# Fitting a nanobody to an acidic loop surface of a haloarchaeal cupredoxin

A surface rich in carboxylates is an awkward partner, because its charges are well solvated and costly to bury. The site considered here, on a cupredoxin domain-containing protein from an unclassified Haladaptatus, was made of loops that mixed acidic side chains with methionine, tyrosine and histidine. The binder was a nanobody (VHH) of 112 residues. All structures and binding outcomes described here were computed, not measured.

Target sequence, possibly a single domain of the protein: MVQTTTRRRLLQSSGLLFVAATAGCTGGGSDDGGGDGAPAASFTLGGETSGWQGQSPDEIAETTNPTLQLTAGETYELTWENLDGMEHELIIEDGNGSELEATESNDEKGATESITFEATSEMASYYCEYHPEQMRGSVEVSEE

Starting nanobody: EVQLVESGGGLVQAGGSLRLSCVASGITVDNRPMAWYRQPPGNERDWVATIGRKHPDYADSVKGRFTVSRDNAKNTLYLQMNSLEPEDTATYYCWDFENKIWGQGTLVTVSS

The predicted pose of the binder on its target:
């Protein structure tokens, strides 16, 4: 059996980064500003033709097609796991239906896809390109 | 290079049936995710049905009335539309997910 699992290549932050921790001064630090890609939150969903199933964080767990509450300018990670083996692809769109962000697609039960993106006030919905009626949730973006 | 050409639209009375065709060139329709959409007059395109590698799925508004299928020998995707209602009036398009290509569309008008 061939598993087509797309695994993201993670940078191994080996002890080299911990050596730099002596510069971690402290207090302080540099910062956080951003731009280094760390997400403000990470959402996980399950994809099946009956709807996107919330998995984490707790605020969306066990909710079908949960509303994602984002803050403009913050970076988020969104991951989905294919639960039923049908074709799925997650797209984030604006209020006019134009695509703003998209994951890759897959059709293998248990496979995952992810994106990392900056939230913008244009974002309005997320959906599956193949099942855009049943697998659709709202995105609500607040100002900071 | 990829082209999708829809045909089979026309004027039909409510309760009637019509079969639309989407002839593909530059791709094969076999084992390929494709879809039908429709654009009612003055509105955006709405999803109608997806035919994937496994089973088809349908919008709630057409479930039980519309059937999507393919004929690999003719490289053609079909949409069989039964029990048509005036709300089914639209230009119908086929869509290829991989190349993100639309056809030209075929107009279906359902009169009361």
């Amino acid at each position: 059996m061939v598993q087509t699992t797309t695994r993201r290549r993670l940078l191994q932050s080996s002890g080299l980064l911990f050596v730099a921790a002596t510069a971690g001064c402290t207090g302080g630090g540099s910062d956080d500003g951003g731009g280094d890609g760390a997400p403000a939150a990470s959402f996980t969903l399950g994809g099946e033709t009956s709807g996107w199933q919330g998995q984490s964080p707790d605020e969306i767990a066990e909710t079908t097609n949960p509303t994602l509450q984002l803050t403009a300018g913050e970076t988020y990670e969104l991951t989905w796991e294919n639960l039923d083996g049908m074709e799925h692809e997650l797209i984030i769109e604006d209020g006019n239906g134009s695509e703003l962000e998209a994951t890759e697609s897959n059709d293998e039960k248990g496979a995952t896809e992810s994106i990392t993106f900056e939230a913008t006030s244009e974002m309005a919905s997320y959906y599956c390109e193949y099942h855009p009626e049943q697998m659709r949730g709202s995105v609500e973006v607040s100002e900071e | 290079e990829v082209q999708l050409v829809e045909s089979g639209g026309g004027l039909v009375q409510a309760g009637g049936s019509l079969r639309l065709s989407c002839v593909a060139s530059g791709i094969t329709v076999d084992n390929r995710p494709m879809a039908w959409y429709r654009q009612p007059p003055g509105n955006e395109r709405d999803w109608v049905a997806t035919i994937g590698r496994k089973h088809p799925d349908y919008a709630d508004s057409v479930k039980g009335r519309f059937t999507v299928s393919r004929d690999n020998a003719k490289n053609t995707l079909y949409l069989q539309m039964n029990s048509l209602e005036p709300e089914d009036t639209a230009t119908y398009y086929c869509w290829d997910f991989e190349n993100k290509i639309w056809g030209q569309g075929t107009l279906v008008t359902v009169s009361s």

Numbering is sequential along each chain and follows no antibody scheme. In the starting model, the binder's CDR2 lay against target G85, M86, E87, D107, Y130 and H131. CDR1 and CDR3 met target Y130, with CDR3 also reaching E129, while framework W47 rested on target P132, E133 and Q134. Each candidate was made from the running best and compared with it.

## 1. R53V+D57R

The CDR2 pair R53V+D57R was expected to reduce affinity sharply. Binder R53 had formed a salt bridge with target D107, packed on E87 and hydrogen-bonded to E87 through its own backbone. Binder D57 had packed against and hydrogen-bonded to target H131. The candidate had no reliable pose, and the loss could not be divided between the mutations.

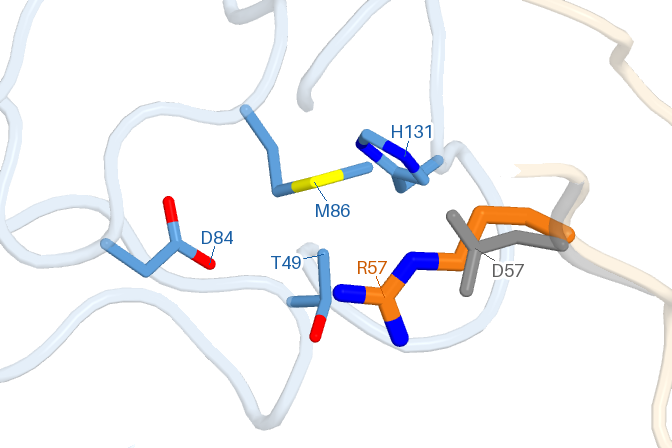
D57R near target T49, D84, M86 and H131, with the variant laid onto the earlier design's pose (old side chain gray, new one orange, target residues blue). Throughout, dashed lines are the polar contacts of just the one model drawn; the text follows the consensus of the predictions, so the two can differ.

## 2. R53Y

R53Y alone was also expected to cause a large reduction in affinity. A flexible cation beside target E87 and D107 became a neutral aromatic ring, and no dependable binding mode emerged. Poor accommodation of the ring was one possible reason.

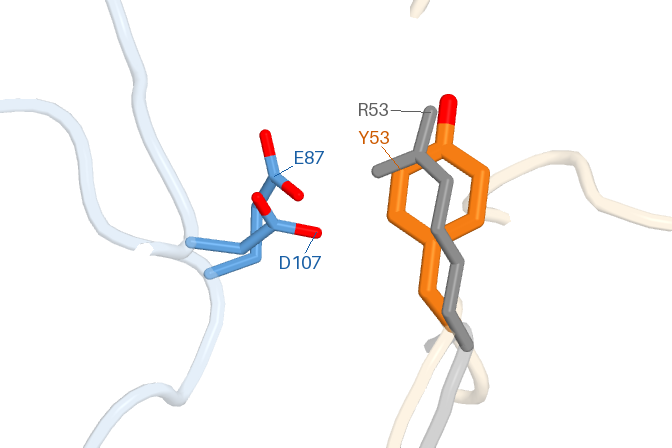
R53Y beside target E87 and D107.

## 3. N99S

With N99S in CDR3, expected affinity was essentially unchanged. Neither asparagine nor serine made lasting contact with the target. Binder T50 lost its packing on target Y130, at no evident cost, and the starting design remained the running best.

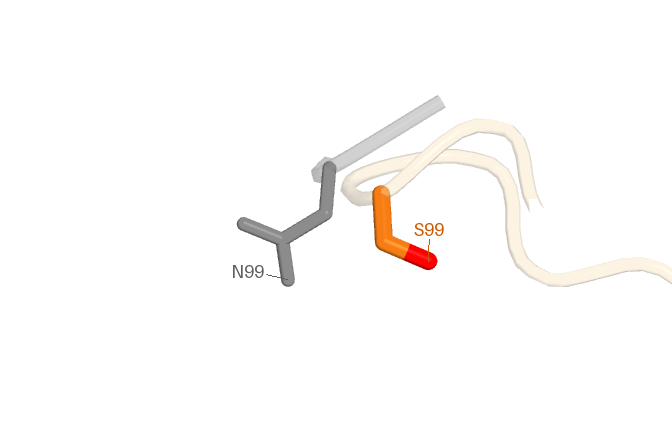
N99S, with no target residue close enough to be drawn.

## 4. K54Y+K100D

For K54Y+K100D, a steep reduction in affinity was expected. K54 in CDR2 had hydrogen-bonded to the backbone of target G85 and D107 and packed on M86, while K100 in CDR3 had formed a salt bridge with target E129. The candidate could not be placed with confidence. Removing both cations and adding an anion plausibly opposed the acidic surface, although neither mutation was tested alone.

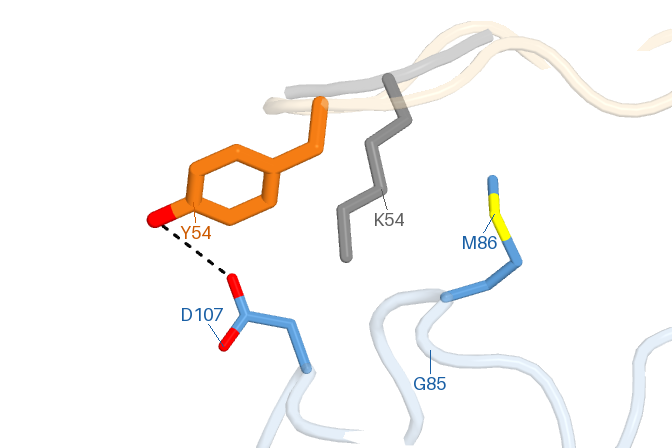
K54Y beside target G85, M86 and D107.

## 5. R53P

R53P was expected to leave affinity about the same. The pose shifted, and proline kept none of the arginine's contacts with target E87 and D107. The salt bridge therefore appeared dispensable, perhaps because the compact, rigid proline let CDR2 settle differently. The mutation was not carried forward.

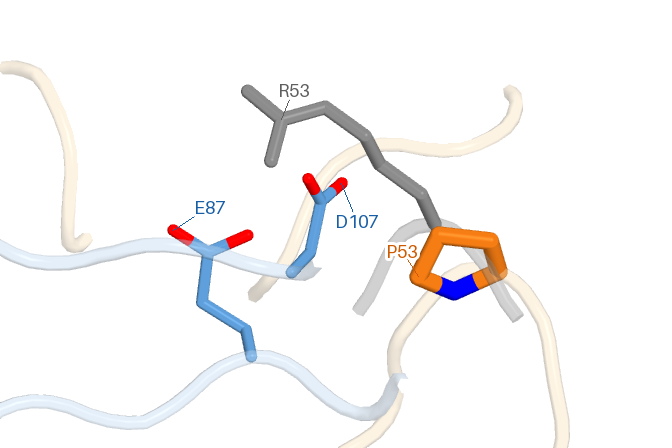
R53P beside target E87 and D107.

## 6. P33G

In CDR1, P33G was expected to reduce affinity greatly. The proline had packed on target Y130, and with glycine the binding mode became uncertain. Glycine offers no side chain to an aromatic ring and frees the backbone, so lost packing and added flexibility may both have contributed.

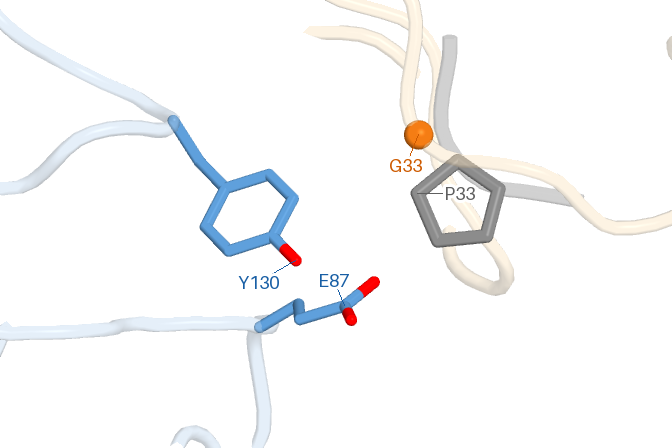
P33G near target E87 and Y130.

## 7. R53L

R53L was expected to reduce affinity, though less severely than tyrosine had. Leucine could not pair with target D107, and no trustworthy pose was obtained. Since proline had been tolerated, lost charge was an insufficient explanation. Larger nonpolar side chains may have fitted poorly beside target E87 and D107.

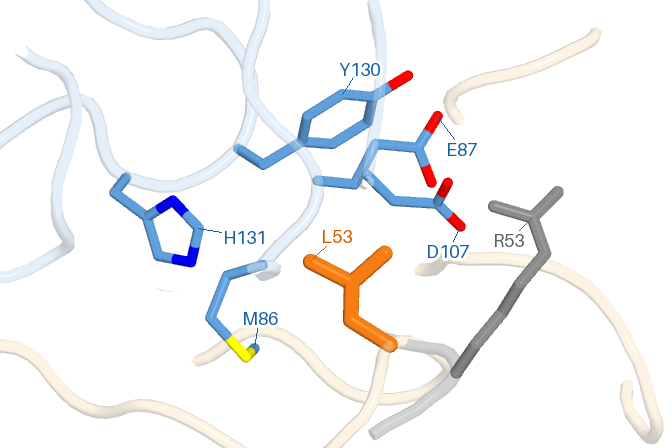
R53L among target M86, E87, D107, Y130 and H131.

## 8. T50I+F97L

A large reduction in affinity was expected from T50I+F97L. T50 in CDR2 had packed on target Y130 and hydrogen-bonded to its backbone, and F97 in CDR3 had packed on E129 and Y130. Isoleucine lacks the hydroxyl and leucine the flat ring, so either could have disturbed the fit around the tyrosine. No convincing pose was available to distinguish them.

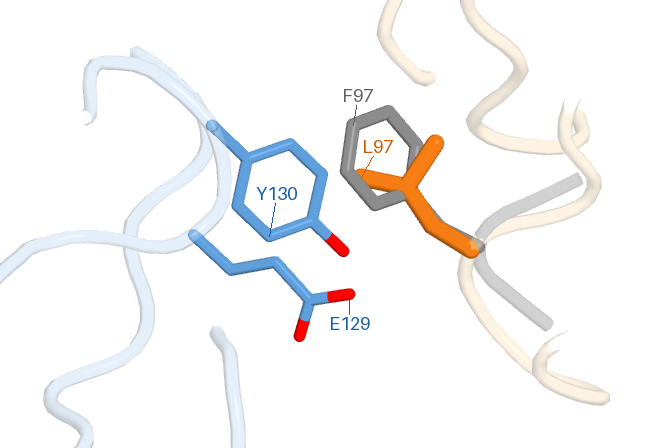
F97L beside target E129 and Y130.

## 9. G52E+N99S

G52E+N99S was expected to enhance affinity, and this candidate became the running best. G52 in CDR2 had only grazed target E87, whereas E52 packed on M86 and E87 and hydrogen-bonded to the E87 backbone. S99 stayed clear of the target and had made no difference alone, so G52E was the likely source of the gain.

The pose shifted as well. Binder R53 exchanged its backbone hydrogen bond to target E87 for a bond to the backbone of G85, and binder K54 lost its bonds to the G85 and D107 backbone. The new fit apparently outweighed both these losses and the proximity of like charges on binder E52 and target E87.

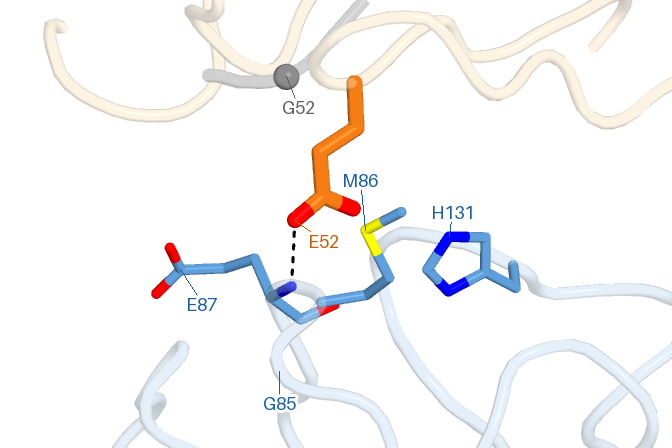
G52E among target G85, M86, E87 and H131.

## 10. N31D+W95H

Together, N31D+W95H were expected to enhance affinity, and both entered the running best. Position 31 in CDR1 had no persistent target contact before or after. W95 in CDR3, originally hydrogen-bonded to target E129, by now only brushed it, and H95 made no stable contact. Binder E52 also came close to the like charge of target D107. The contacts did not explain the gain, and neither mutation could be credited separately.

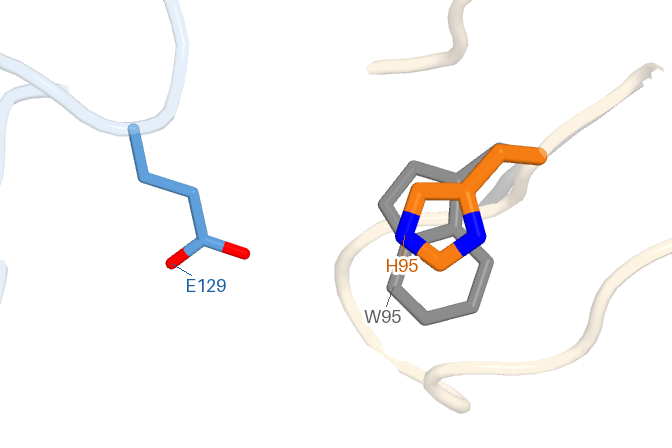
W95H near target E129.

## 11. D57Q+F97W

D57Q+F97W was expected to reduce affinity substantially. In the running best, binder D57 packed on target H131, and binder F97 on E129 and Y130. Both replacements were larger, and the pose became unreliable. Crowding by the indole was conceivable, but an effect of the glutamine could not be excluded.

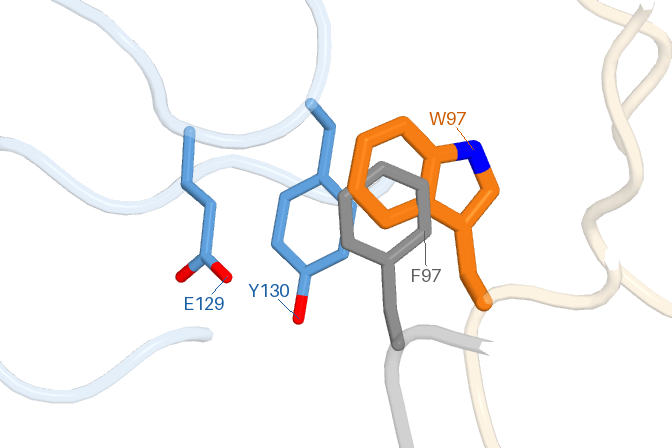
F97W beside target E129 and Y130.

## 12. T50A

The single mutation T50A carried a large expected reduction in affinity. The threonine had hydrogen-bonded to the backbone of target Y130, whereas alanine made only glancing contact with that residue. This suggested that the hydroxyl was an important anchor, consistent with the earlier candidate containing T50I.

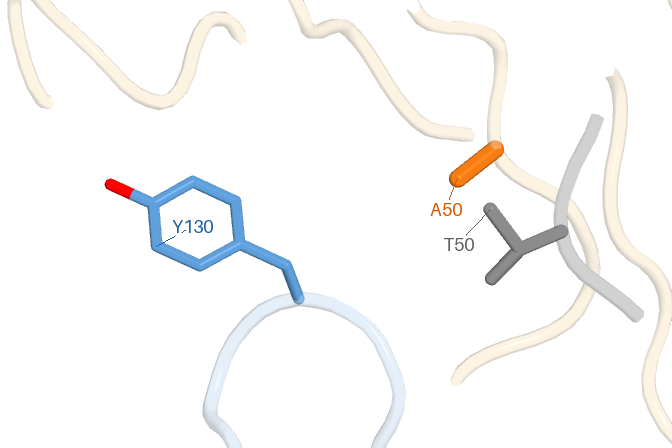
T50A beside target Y130.

## 13. E52D

Shortening the binder's side chain through E52D was expected to reduce affinity. Aspartate kept the packing on target M86 and the hydrogen bond to the E87 backbone, but no longer packed on E87. It also lay farther from the charges of target E87 and D107. The extra methylene of glutamate thus seemed to be worth more than relief from repulsion.

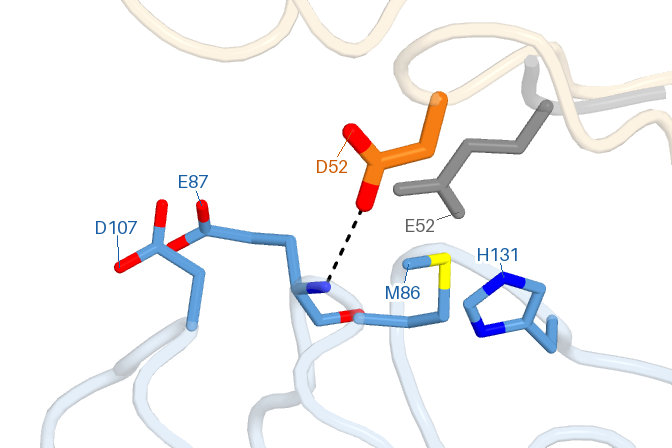
E52D among target M86, E87, D107 and H131.

## 14. D57I

D57I was expected to enhance affinity and was adopted into the running best. The aspartate had packed only on target H131, while isoleucine also reached T49 and Q134. Framework D60 of the binder gained packing on target E133. A branched hydrocarbon probably covered this uncharged patch better and was cheaper to desolvate than a carboxylate.

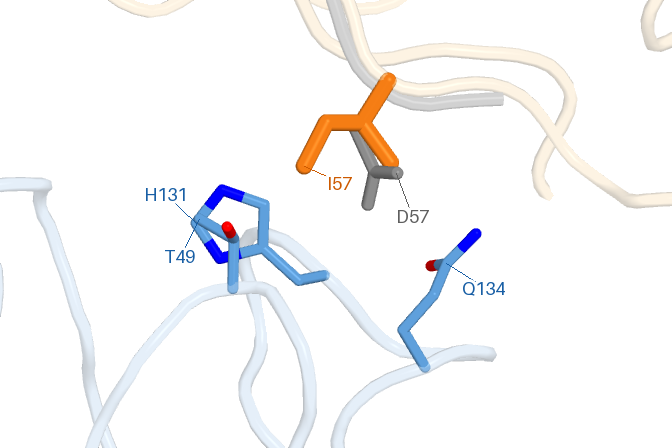
D57I beside target T49, H131 and Q134.

## 15. I57L+Y58D

For the neighbouring CDR2 mutations I57L+Y58D, the expected reduction in affinity was large. Leucine still packed on target H131 and Q134 but lost T49. Binder position 58 kept its backbone hydrogen bond to target Q134, although an aromatic ring had given way to another negative charge. Altered branching, the added charge or both could have been responsible.

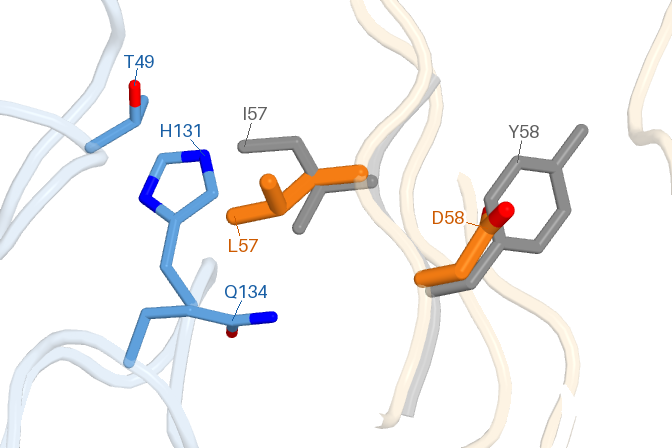
I57L+Y58D beside target T49, H131 and Q134.

## The resulting design and the demands of the site

Candidate 14 was the best design overall, carrying N31D+G52E+D57I+W95H+N99S. Its interface was modelled with confidence, and its expected affinity was greatly enhanced over the start.

Final sequence: EVQLVESGGGLVQAGGSLRLSCVASGITVDDRPMAWYRQPPGNERDWVATIERKHPIYADSVKGRFTVSRDNAKNTLYLQMNSLEPEDTATYYCHDFESKIWGQGTLVTVSS

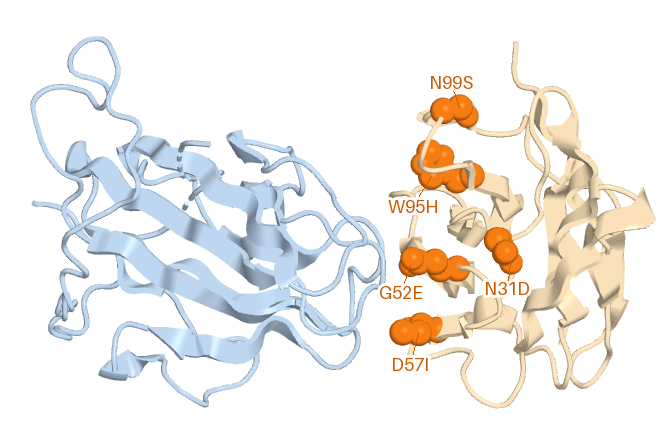
The whole final complex, with the target pale blue, the binder pale orange and side chains that differ from the start shown as orange spheres.

The predictions favored a close fit around target Y130, supplied by proline at binder position 33 and a small hydroxyl-bearing side chain at 50. Phenylalanine at 97 completed this group, though it was only ever replaced alongside other mutations. At 52 they favored glutamate, long enough to pack on target M86 and E87 while bonding to the backbone. At 57 they favored the nonpolar, β-branched isoleucine, which spanned target T49, H131 and Q134. Binder W47, H55 and D60 added contacts that were never tested by mutation, and Y58 contributed through its backbone.

The predictions disfavored glycine at 33, alanine at 50, aspartate at 52, and tyrosine or leucine at 53, where arginine or proline was tolerated. They also argued against the pairs K54Y+K100D and I57L+Y58D, each of which added negative charge. Yet neither starting salt bridge persisted in the final model: despite the acidity of the site, the predictions favored packing and hydrogen bonds involving the backbone.